# Side-chain choices in a minibinder for peptide deformylase

The site on this alphaproteobacterial peptide deformylase mixes exposed backbone, hydrophobic patches and charges of both signs. A binder has to cover the greasy parts while finding partners for any polar groups it takes out of water. Every structure and binding outcome described here is computed, and none has been measured.

Target sequence: MSLKKIIKVPDEVLRKISKPVEKIALNEKKLIKDLFDTMYNARGIGLAAIQIGVPKRIVVLDVSKDNEKKNPYCLINPEIKEFSKEKSVYEEGCLSIPDTFIEIERPKFVVIQFIDQNGLKKEIKFEGLLATCAQHEIQHCDGKLIIDFLSKIKKDFLIKKLSKKKIDQRKIIV

Starting binder, 68 residues: GSRRLRRMKRGLYRRLKRYVGDDEDGKEIIREAKNERELKRKLKEWARKDIRDYMLLMQAFHEVDEEQ

A model of the two together, with the target as the first chain:
């Protein structure tokens, strides 16, 4: 098990544009393993490589319940080919933005083309929570965060709050 | 819980009972909630500490709304 540090807002790394993966070599396979291990340990339902500091277009998802068999997805170079006209609203959380849930309206289903971890090209229709999760993680590849759905005032307040919390923790420890 | 709430929202009640499982705090919320709004609010607070739990709860709410 190789757990990576999850990068938190307001770290500028989260704003980087992730680059397409050209080869699935040993480094990429290890990265994928690190992503899954880190996601599960942190009890997330999705994780993008940039959230552990690697600006590659790789995301991992698993929205299975605790009492169910795991159902992992690895999306390499994902491209959304279709967005449903129907929308749904989820209060979304993010491992990079602690203690925060934001109400976001997104397409109810999406059709995504991607390469899986075995190098096979796939095209899958994602629906429900899995669709929301996939869209969320793909946006990380473009340096986008769920706080970007907030008004500028609410976004600035949240960023300041998160920055202050980090400073207060340092004072307490030291 | 209200007998009227349970009868009118049987799908929601059953799905949420399955979701909370054996967690005693979750069970108590389902038993004691006066209406659907309070039920959802209290379950959200119950799940809030854990992103996986919270998002799966949101999925459960969506599934019930789709059935209506």
């Amino acid at each position: 098990m190789s757990l990576k540090k999850i990068i938190k807002v307001p770290d500028e790394v989260l704003r980087k544009i992730s680059k397409p993966v050209e080869k699935i070599a040993l480094n990429e396979k290890k990265l994928i393993k690190d992503l899954f291990d880190t996601m599960y340990n942190a009890r997330g339902i999705g994780l993008a490589a940039i959230q552990i500091g690697v600006p590659k277009r790789i995301v991992v998802l698993d929205v299975s319940k605790d009492n169910e068999k795991k159902n992992p997805y690895c999306l390499i170079n994902p491209e959304i080919k279709e967005f449903s006209k129907e929308k749904s609203v989820y209060e979304e959380g993010c491992l990079s933005i602690p203690d925060t849930f934001i109400e976001i309206e997104r397409p109810k289903f999406v059709v995504i083309q991607f390469i899986d971890q075995n190098g096979l090209k796939k095209e899958i229709k994602f629906e429900g929570l899995l669709a929301t999760c996939a869209q969320h993680e793909i946006q990380h590849c473009d340096g986008k965060l769920i706080i970007d759905f907030l008004s500028k005032i609410k976004k600035d307040f949240l960023i300041k709050k998160l920055s202050k919390k980090k400073i207060d923790q340092r004072k307490i420890i030291v | 819980g209200s007998r009227r709430l349970r009868r009118m929202k049987r799908g929601l009640y059953r799905r949420l009972k399955r979701y909370v499982g054996d967690d005693e705090d979750g069970k108590e919320i389902i038993r004691e909630a006066k209406n659907e709004r309070e039920l959802k609010r209290k379950l959200k607070e119950w799940a809030r500490k854990d992103i996986r739990d919270y998002m799966l709860l949101m999925q459960a709410f969506h599934e019930v709304d789709e059935e209506q």

Each trial makes replacements in the incumbent, the best design so far, and is judged against it. Replaced residues always belong to the binder, and their partners to the target.

## Trial 1

What does Asp50Leu + Gln59Tyr do? Asp50, in the loop before helix 4, forms a salt bridge with target Arg43, while Gln59, within that helix, rests against target Leu129.

Result: Predicted affinity falls sharply, and no reliable pose emerges. Leucine cannot pair with arginine's charge, and tyrosine may be too bulky, but their effects cannot be separated.

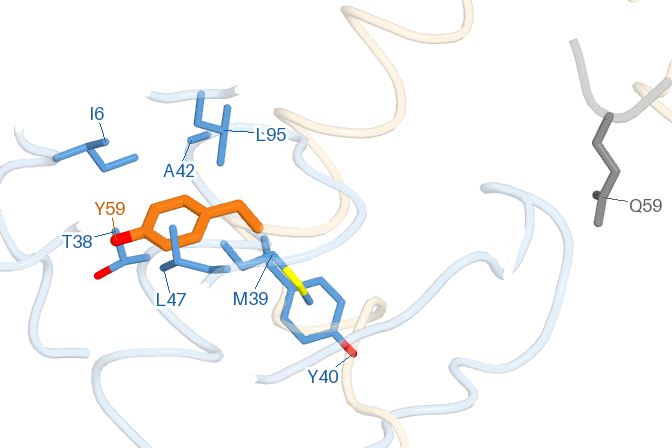
Gln59Tyr overlaid on the earlier pose, with target Met39, Tyr40 and Leu95; close-ups show old side chains gray, new ones orange and target residues blue. The close-ups each come from a single predicted structure, whose polar contacts are dashed; the text counts only contacts that most of the models share.

## Trial 2

How does Gln59Tyr + Glu66Pro fare? Gln59 touches target Leu129, and Glu66, late in helix 4, pairs with target Lys108.

Result: The variant is less likely to bind, by the model, and its placement is uncertain. Proline removes a charge and tends to disrupt helices, so tyrosine need not be responsible.

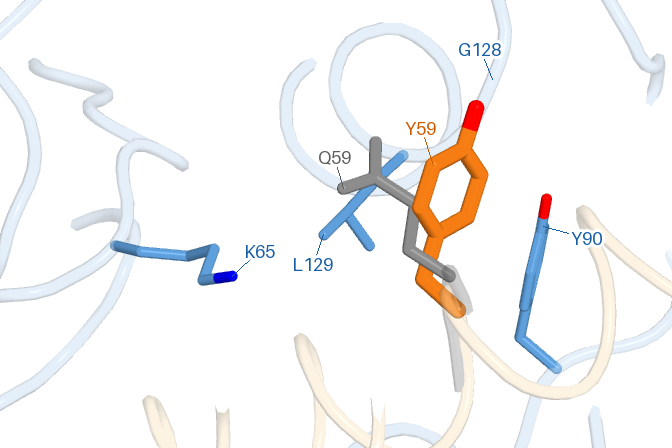
Gln59Tyr with target Lys65, Tyr90 and Leu129.

## Trial 3

What follows from Ile51Val + Asp53Glu + Met58Asp, all in helix 4? Ile51 contacts target Cys94, Leu95 and Phe101. Asp53 pairs with target Arg43 but lies near the like-charged target Asp66, and Met58 leans on target Tyr90.

Result: The predicted effect is negative, with no dependable pose. Valine may fill less space, and aspartate at 58 could bring an unwelcome charge near target Glu91.

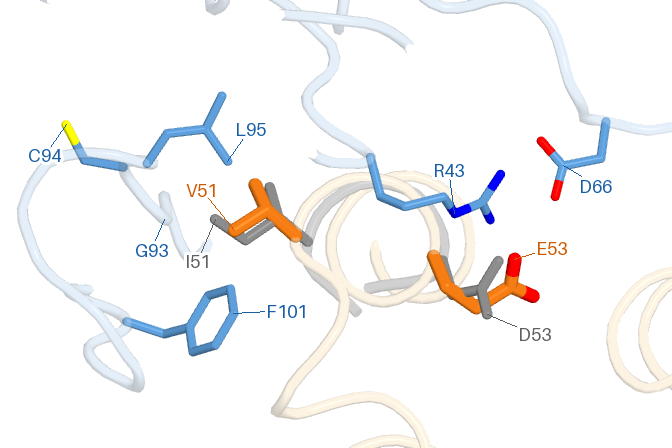
Ile51Val + Asp53Glu with target Arg43, Asp66, Leu95 and Phe101.

## Trial 4

How does Ile51Phe + His62Lys compare? Ile51 sits on the target's Cys94, Leu95 and Phe101 patch. His62, in helix 4, hydrogen-bonds to the backbone of target Val89 and lies against target Tyr90.

Result: The pair is predicted to diminish binding and leaves the pose unresolved. Phenylalanine may fit poorly, or flexible lysine may fail to reproduce histidine's combination of ring packing and hydrogen bonding.

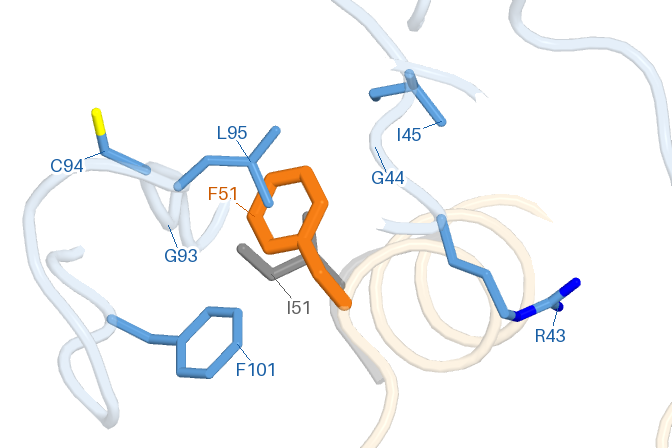
Ile51Phe with target Gly93, Cys94, Leu95 and Phe101.

## Trial 5

What happens with Arg52Met + Asp53Glu + Tyr54Phe, in helix 4? Arg52 packs against target Arg43 and Ile45 and hydrogen-bonds to the target backbone at Arg43, Gly44, Asp62 and Ser64. Asp53 pairs with target Arg43, while Tyr54 hydrogen-bonds to target Glu91 and touches target Phe101.

Result: Predicted affinity falls steeply, and the model cannot place the binder confidently. Methionine lacks arginine's side-chain hydrogen-bond donors, a plausible cause, though untested alone.

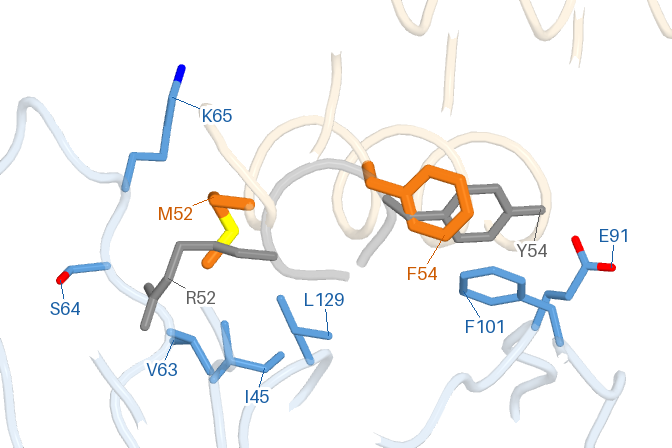
Arg52Met + Tyr54Phe with target Ile45, Ser64, Glu91 and Phe101.

## Trial 6

Does Ile51Trp + Met58Arg help or hurt? Both old residues supply nonpolar contact, Ile51 with target Cys94, Leu95 and Phe101, and Met58 with target Tyr90.

Result: By the model, this design is far less likely to bind, and no trustworthy pose appears. Tryptophan may overfill the space at 51, and arginine's long, charged side chain may suit Tyr90's surroundings poorly.

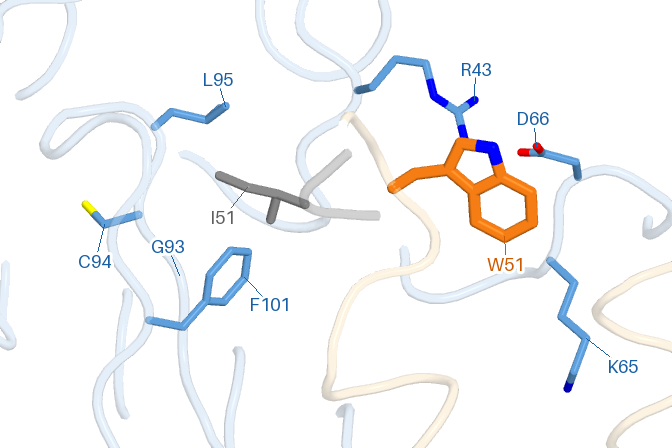
Ile51Trp overlaid on the earlier pose, with target Cys94, Leu95 and Phe101.

## Trial 7

What is the effect of Arg52Met + Leu56Lys? Arg52 bonds to several target backbone groups, and Leu56, one helical turn later, lies along target Lys65.

Result: The predicted effect is strongly negative, without a settled pose. Besides losing arginine's donors, the variant probably puts one positive charge beside another at Lys65.

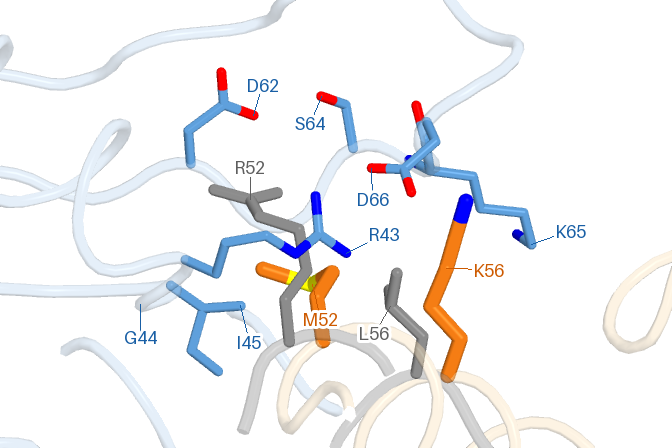
Arg52Met + Leu56Lys overlaid on the earlier pose, with target Gly44, Asp62, Ser64 and Lys65.

## Trial 8

Where does Asp50Gly + Arg52Phe lead? Both old residues engage target Arg43, Asp50 through a salt bridge and Arg52 through packing and a backbone hydrogen bond.

Result: These replacements are predicted to diminish binding greatly, and the pose is undetermined. Glycine gives up the charge pair, and phenylalanine's ring cannot donate hydrogen bonds; either loss could matter.

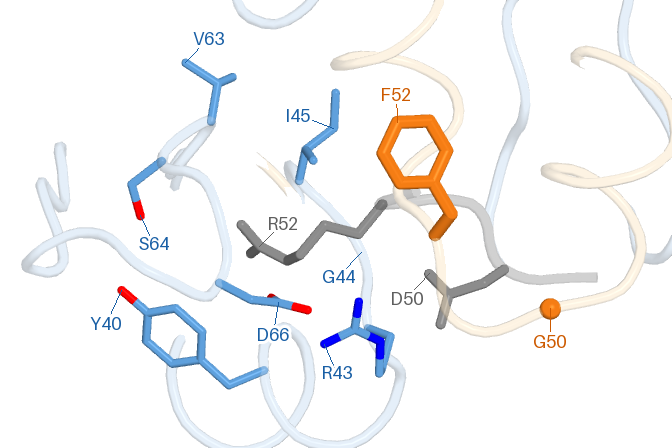
Asp50Gly + Arg52Phe overlaid on the earlier pose, with target Arg43, Gly44 and Ile45.

## Trial 9

What comes of Lys27Glu + Met58Gln? Lys27, in helix 2, has no lasting contact with the target, whereas Met58 rests on target Tyr90.

Result: Predicted affinity rises, and this variant becomes the incumbent. Gln58 keeps the Tyr90 contact, adds packing against target Glu91 and hydrogen-bonds to that residue's backbone. Binder Arg48 gains a salt bridge to Glu91, while binder Met55 stops touching it. A neutral amide plausibly suits the exposed edge of this target strand, though Glu27, still without steady contact, may contribute indirectly.

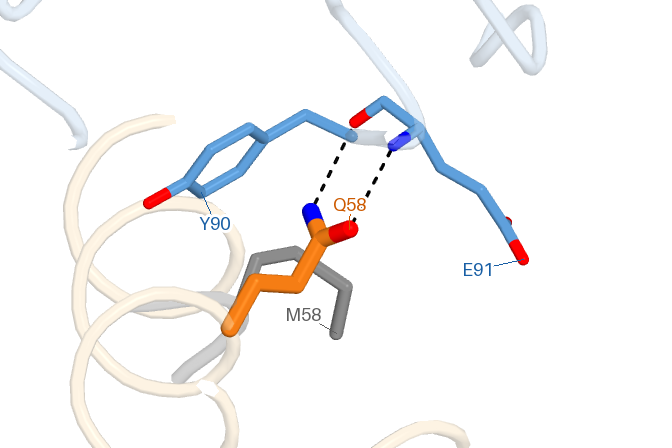
Met58Gln with target Tyr90 and Glu91.

## Trial 10

How does Ile51His + Asp53Ala + Tyr54Phe perform? Ile51 now touches target Gly93 as well as Cys94, Leu95 and Phe101. Asp53 lies between target Arg43 and Asp66, and Tyr54 contacts target Glu91 and Phe101, hydrogen-bonding to the former.

Result: Predicted affinity falls a long way, with no reliable pose. Two polar side-chain interactions are removed and a hydrophobic residue turns polar, but this trial cannot apportion the loss.

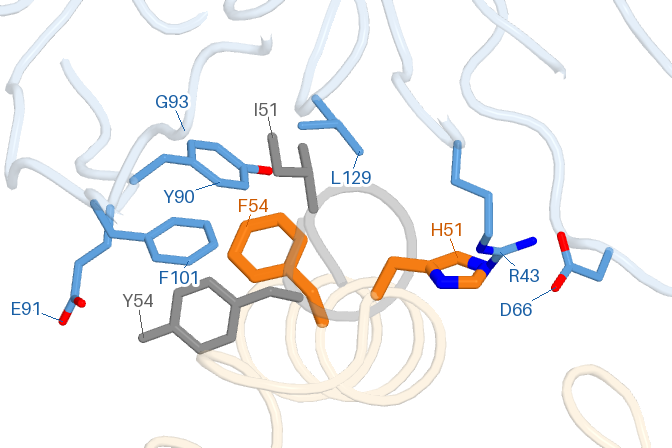
Ile51His + Tyr54Phe overlaid on the earlier pose, with target Glu91, Gly93 and Phe101.

## Trial 11

What about Ile51His + Asp53Ala, with Tyr54 retained? Ile51 covers target Gly93, Cys94, Leu95 and Phe101, while Asp53 is attracted by target Arg43 and repelled by target Asp66.

Result: The design is more likely to bind, by the model, and takes over as incumbent. His51 contacts Gly93 and Phe101, and Ala53 only grazes Arg43. Binder Arg48 loses its Glu91 salt bridge, Asp50 its packing on Arg43, and Tyr54 its packing on Glu91. Relief of repulsion from Asp66 may help, but the thinner contacts do not readily explain the gain. Comparison with trial 10 shows that Tyr54Phe is costly in this particular background.

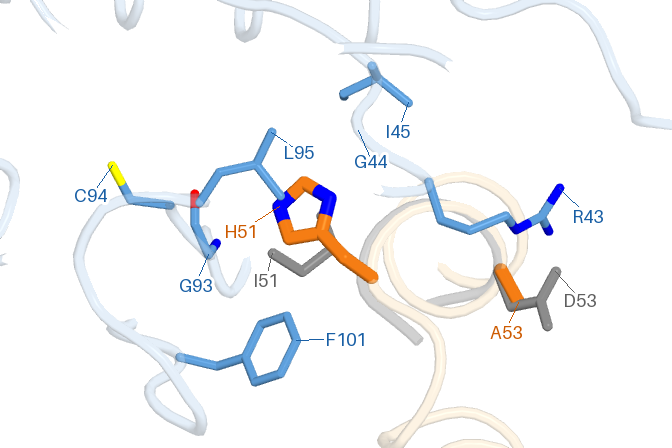
Ile51His + Asp53Ala with target Arg43, Gly93 and Phe101.

## Trial 12

What does Gln59Leu + His62Asn change? Gln59 meets target Leu129, and His62 engages the backbone of target Val89 and the ring of target Tyr90.

Result: The predicted effect is heavily negative, and the binder shifts position. Leu59 still touches Leu129, but Asn62 hardly reaches Val89 or Tyr90. The shorter side chain probably cannot hold this end of the helix, although leucine may share responsibility.

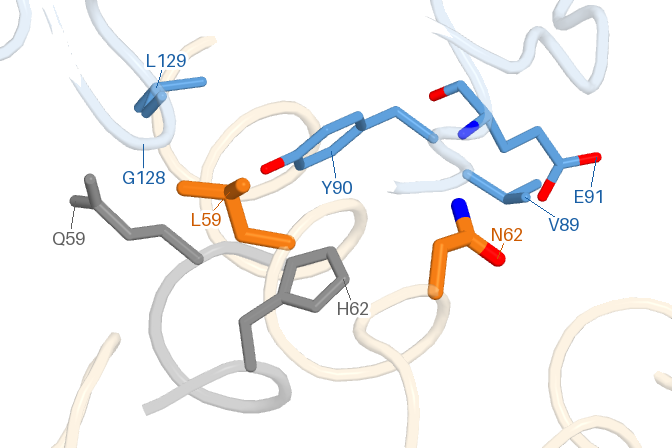
Gln59Leu + His62Asn with target Val89, Tyr90 and Leu129.

## Trial 13

How does Gly26Ser + Tyr54Phe + Asp65Glu turn out? Binder Gly26, in helix 2, and Asp65, in helix 4, make no persistent target contact. Tyr54 hydrogen-bonds to target Glu91 and touches target Phe101.

Result: The combination is predicted to boost binding and becomes the incumbent. Phe54 gives up the hydrogen bond but packs against both residues, and binder Lys17 gains a backbone hydrogen bond to target Asn67. Ser26 and Glu65 still lack steady contact, though both may favor a helix more than their predecessors. Only those two distinguish this design from trial 10, so the effect of Phe54 evidently depends on context, in a way the contacts do not explain.

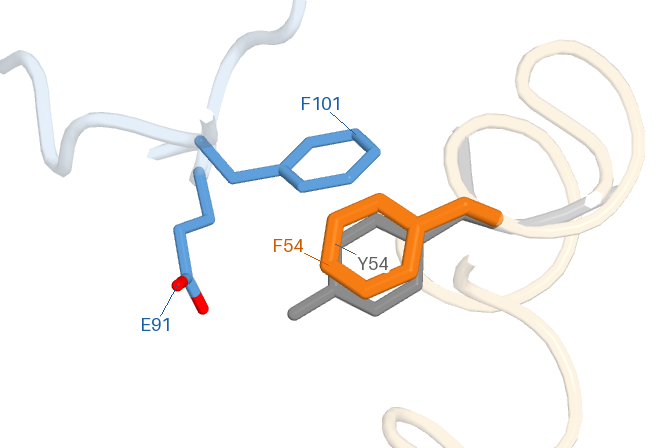
Tyr54Phe with target Glu91 and Phe101.

## Trial 14

What results from Arg52Ile + Phe54Met? Alongside its backbone bonds, Arg52 now forms salt bridges with target Asp62 and Asp66 and another hydrogen bond to target Ser64. Phe54 lies against target Glu91 and Phe101.

Result: This variant is much less likely to bind, by the model, and has no well-defined pose. Isoleucine, like methionine and phenylalanine at 52, cannot sustain that polar network; losing the ring at 54 may add to the cost.

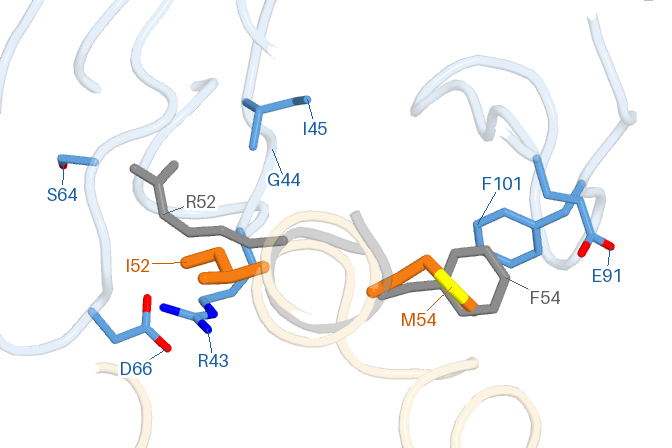
Arg52Ile + Phe54Met overlaid on the earlier pose, with target Ser64, Asp66, Glu91 and Phe101.

## Trial 15

Is Phe54Leu + Gln59Leu a gain or a loss? Phe54 contacts target Glu91 and Phe101, and Gln59 contacts target Leu129.

Result: Predicted affinity falls substantially, and the placement becomes unreliable. Leucine may cover Phe101 less well than a flat ring does, and Leu59 has now appeared in two unfavorable pairs.

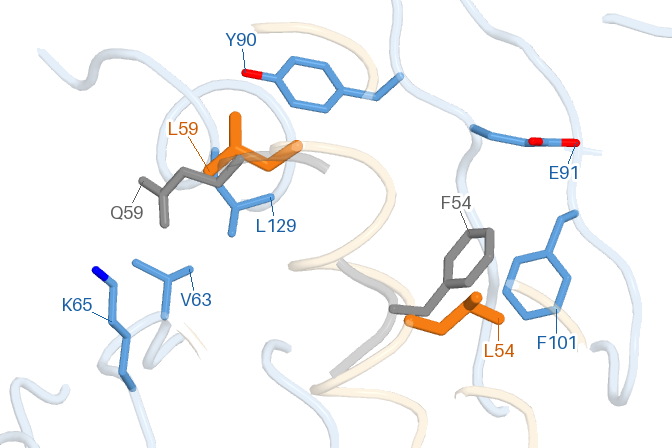
Phe54Leu + Gln59Leu with target Glu91, Phe101 and Leu129.

## Trial 16

What does Arg18Tyr + His62Phe bring? Arg18, in helix 1, makes a backbone hydrogen bond to target Asn67 and a salt bridge with target Glu68. His62 bonds to the target Val89 backbone and packs against target Tyr90.

Result: The pair is predicted to diminish binding severely. Tyr18 touches target Lys65 and Asn67 and keeps a backbone bond, but forfeits the salt bridge. Phe62 retains only the Tyr90 packing. Binder Arg52 also loses a hydrogen bond to target Ser64, and binder Glu66 its pairing with target Lys108. Aromatic packing apparently cannot make up for these polar interactions.

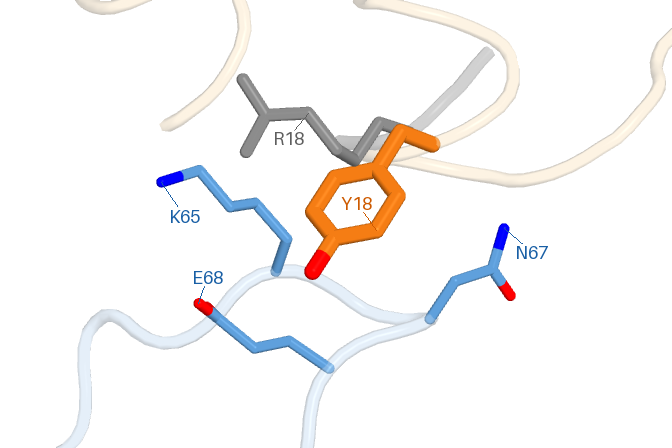
Arg18Tyr with target Lys65, Asn67 and Glu68.

## Trial 17

How does Phe54Arg + Gln59Phe fare? Phe54 rests on target Glu91 and Phe101, and Gln59 on target Leu129.

Result: The predicted effect is sharply negative, with no credible pose. Arginine could in principle pair with Glu91, but it sacrifices the aromatic ring, while phenylalanine may crowd position 59.

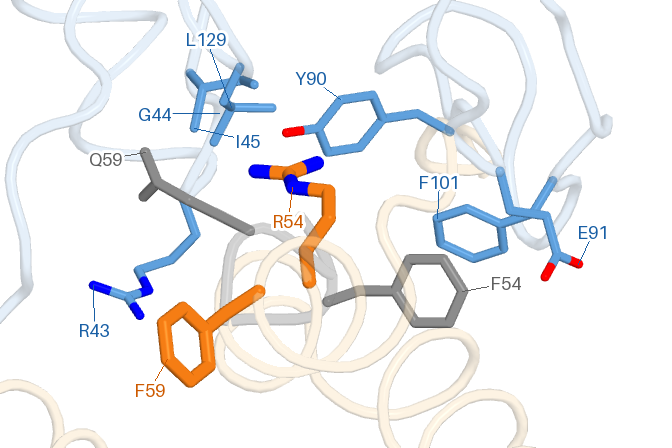
Phe54Arg + Gln59Phe overlaid on the earlier pose, with target Glu91, Phe101 and Leu129.

## The best design and what the target favors

The design from trial 13 is best overall, with a confidently modelled interface and far better predicted binding than the start. It carries Gly26Ser + Lys27Glu + Ile51His + Asp53Ala + Tyr54Phe + Met58Gln + Asp65Glu.

Final sequence: GSRRLRRMKRGLYRRLKRYVGDDEDSEEIIREAKNERELKRKLKEWARKDHRAFMLLQQAFHEVEEEQ

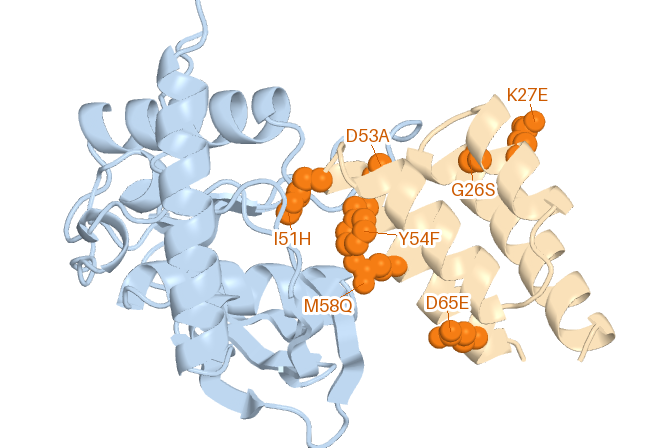
The whole final complex, with the target pale blue, the binder pale orange and side chains that differ from the start as orange spheres.

The predictions favor an interface carried by binder helix 4. Arginine at 52 ties into the target backbone and its Asp62 and Asp66. Gln58 and His62 each combine packing on target Tyr90 with a hydrogen bond to the neighboring strand backbone. Position 54 appears to need an aromatic ring against target Phe101, and Met55, never varied, covers target Ile45 and Leu129. Histidine at 51, finally touching target Gly44, Gly93 and Leu95, is favored together with alanine at 53.

Around this core, the modelled complex pairs binder Asp50 with target Arg43, Lys44 and Arg48 with target Glu91, Glu66 with target Lys108, and Arg18 with target Glu68.

The predictions argue against nonpolar residues at 52, large aromatics at 51, charges at 58, and giving up Asp50, Gln59 or His62. Each warning rests on combined replacements, but together they point toward side chains that pack while also satisfying the target's polar groups.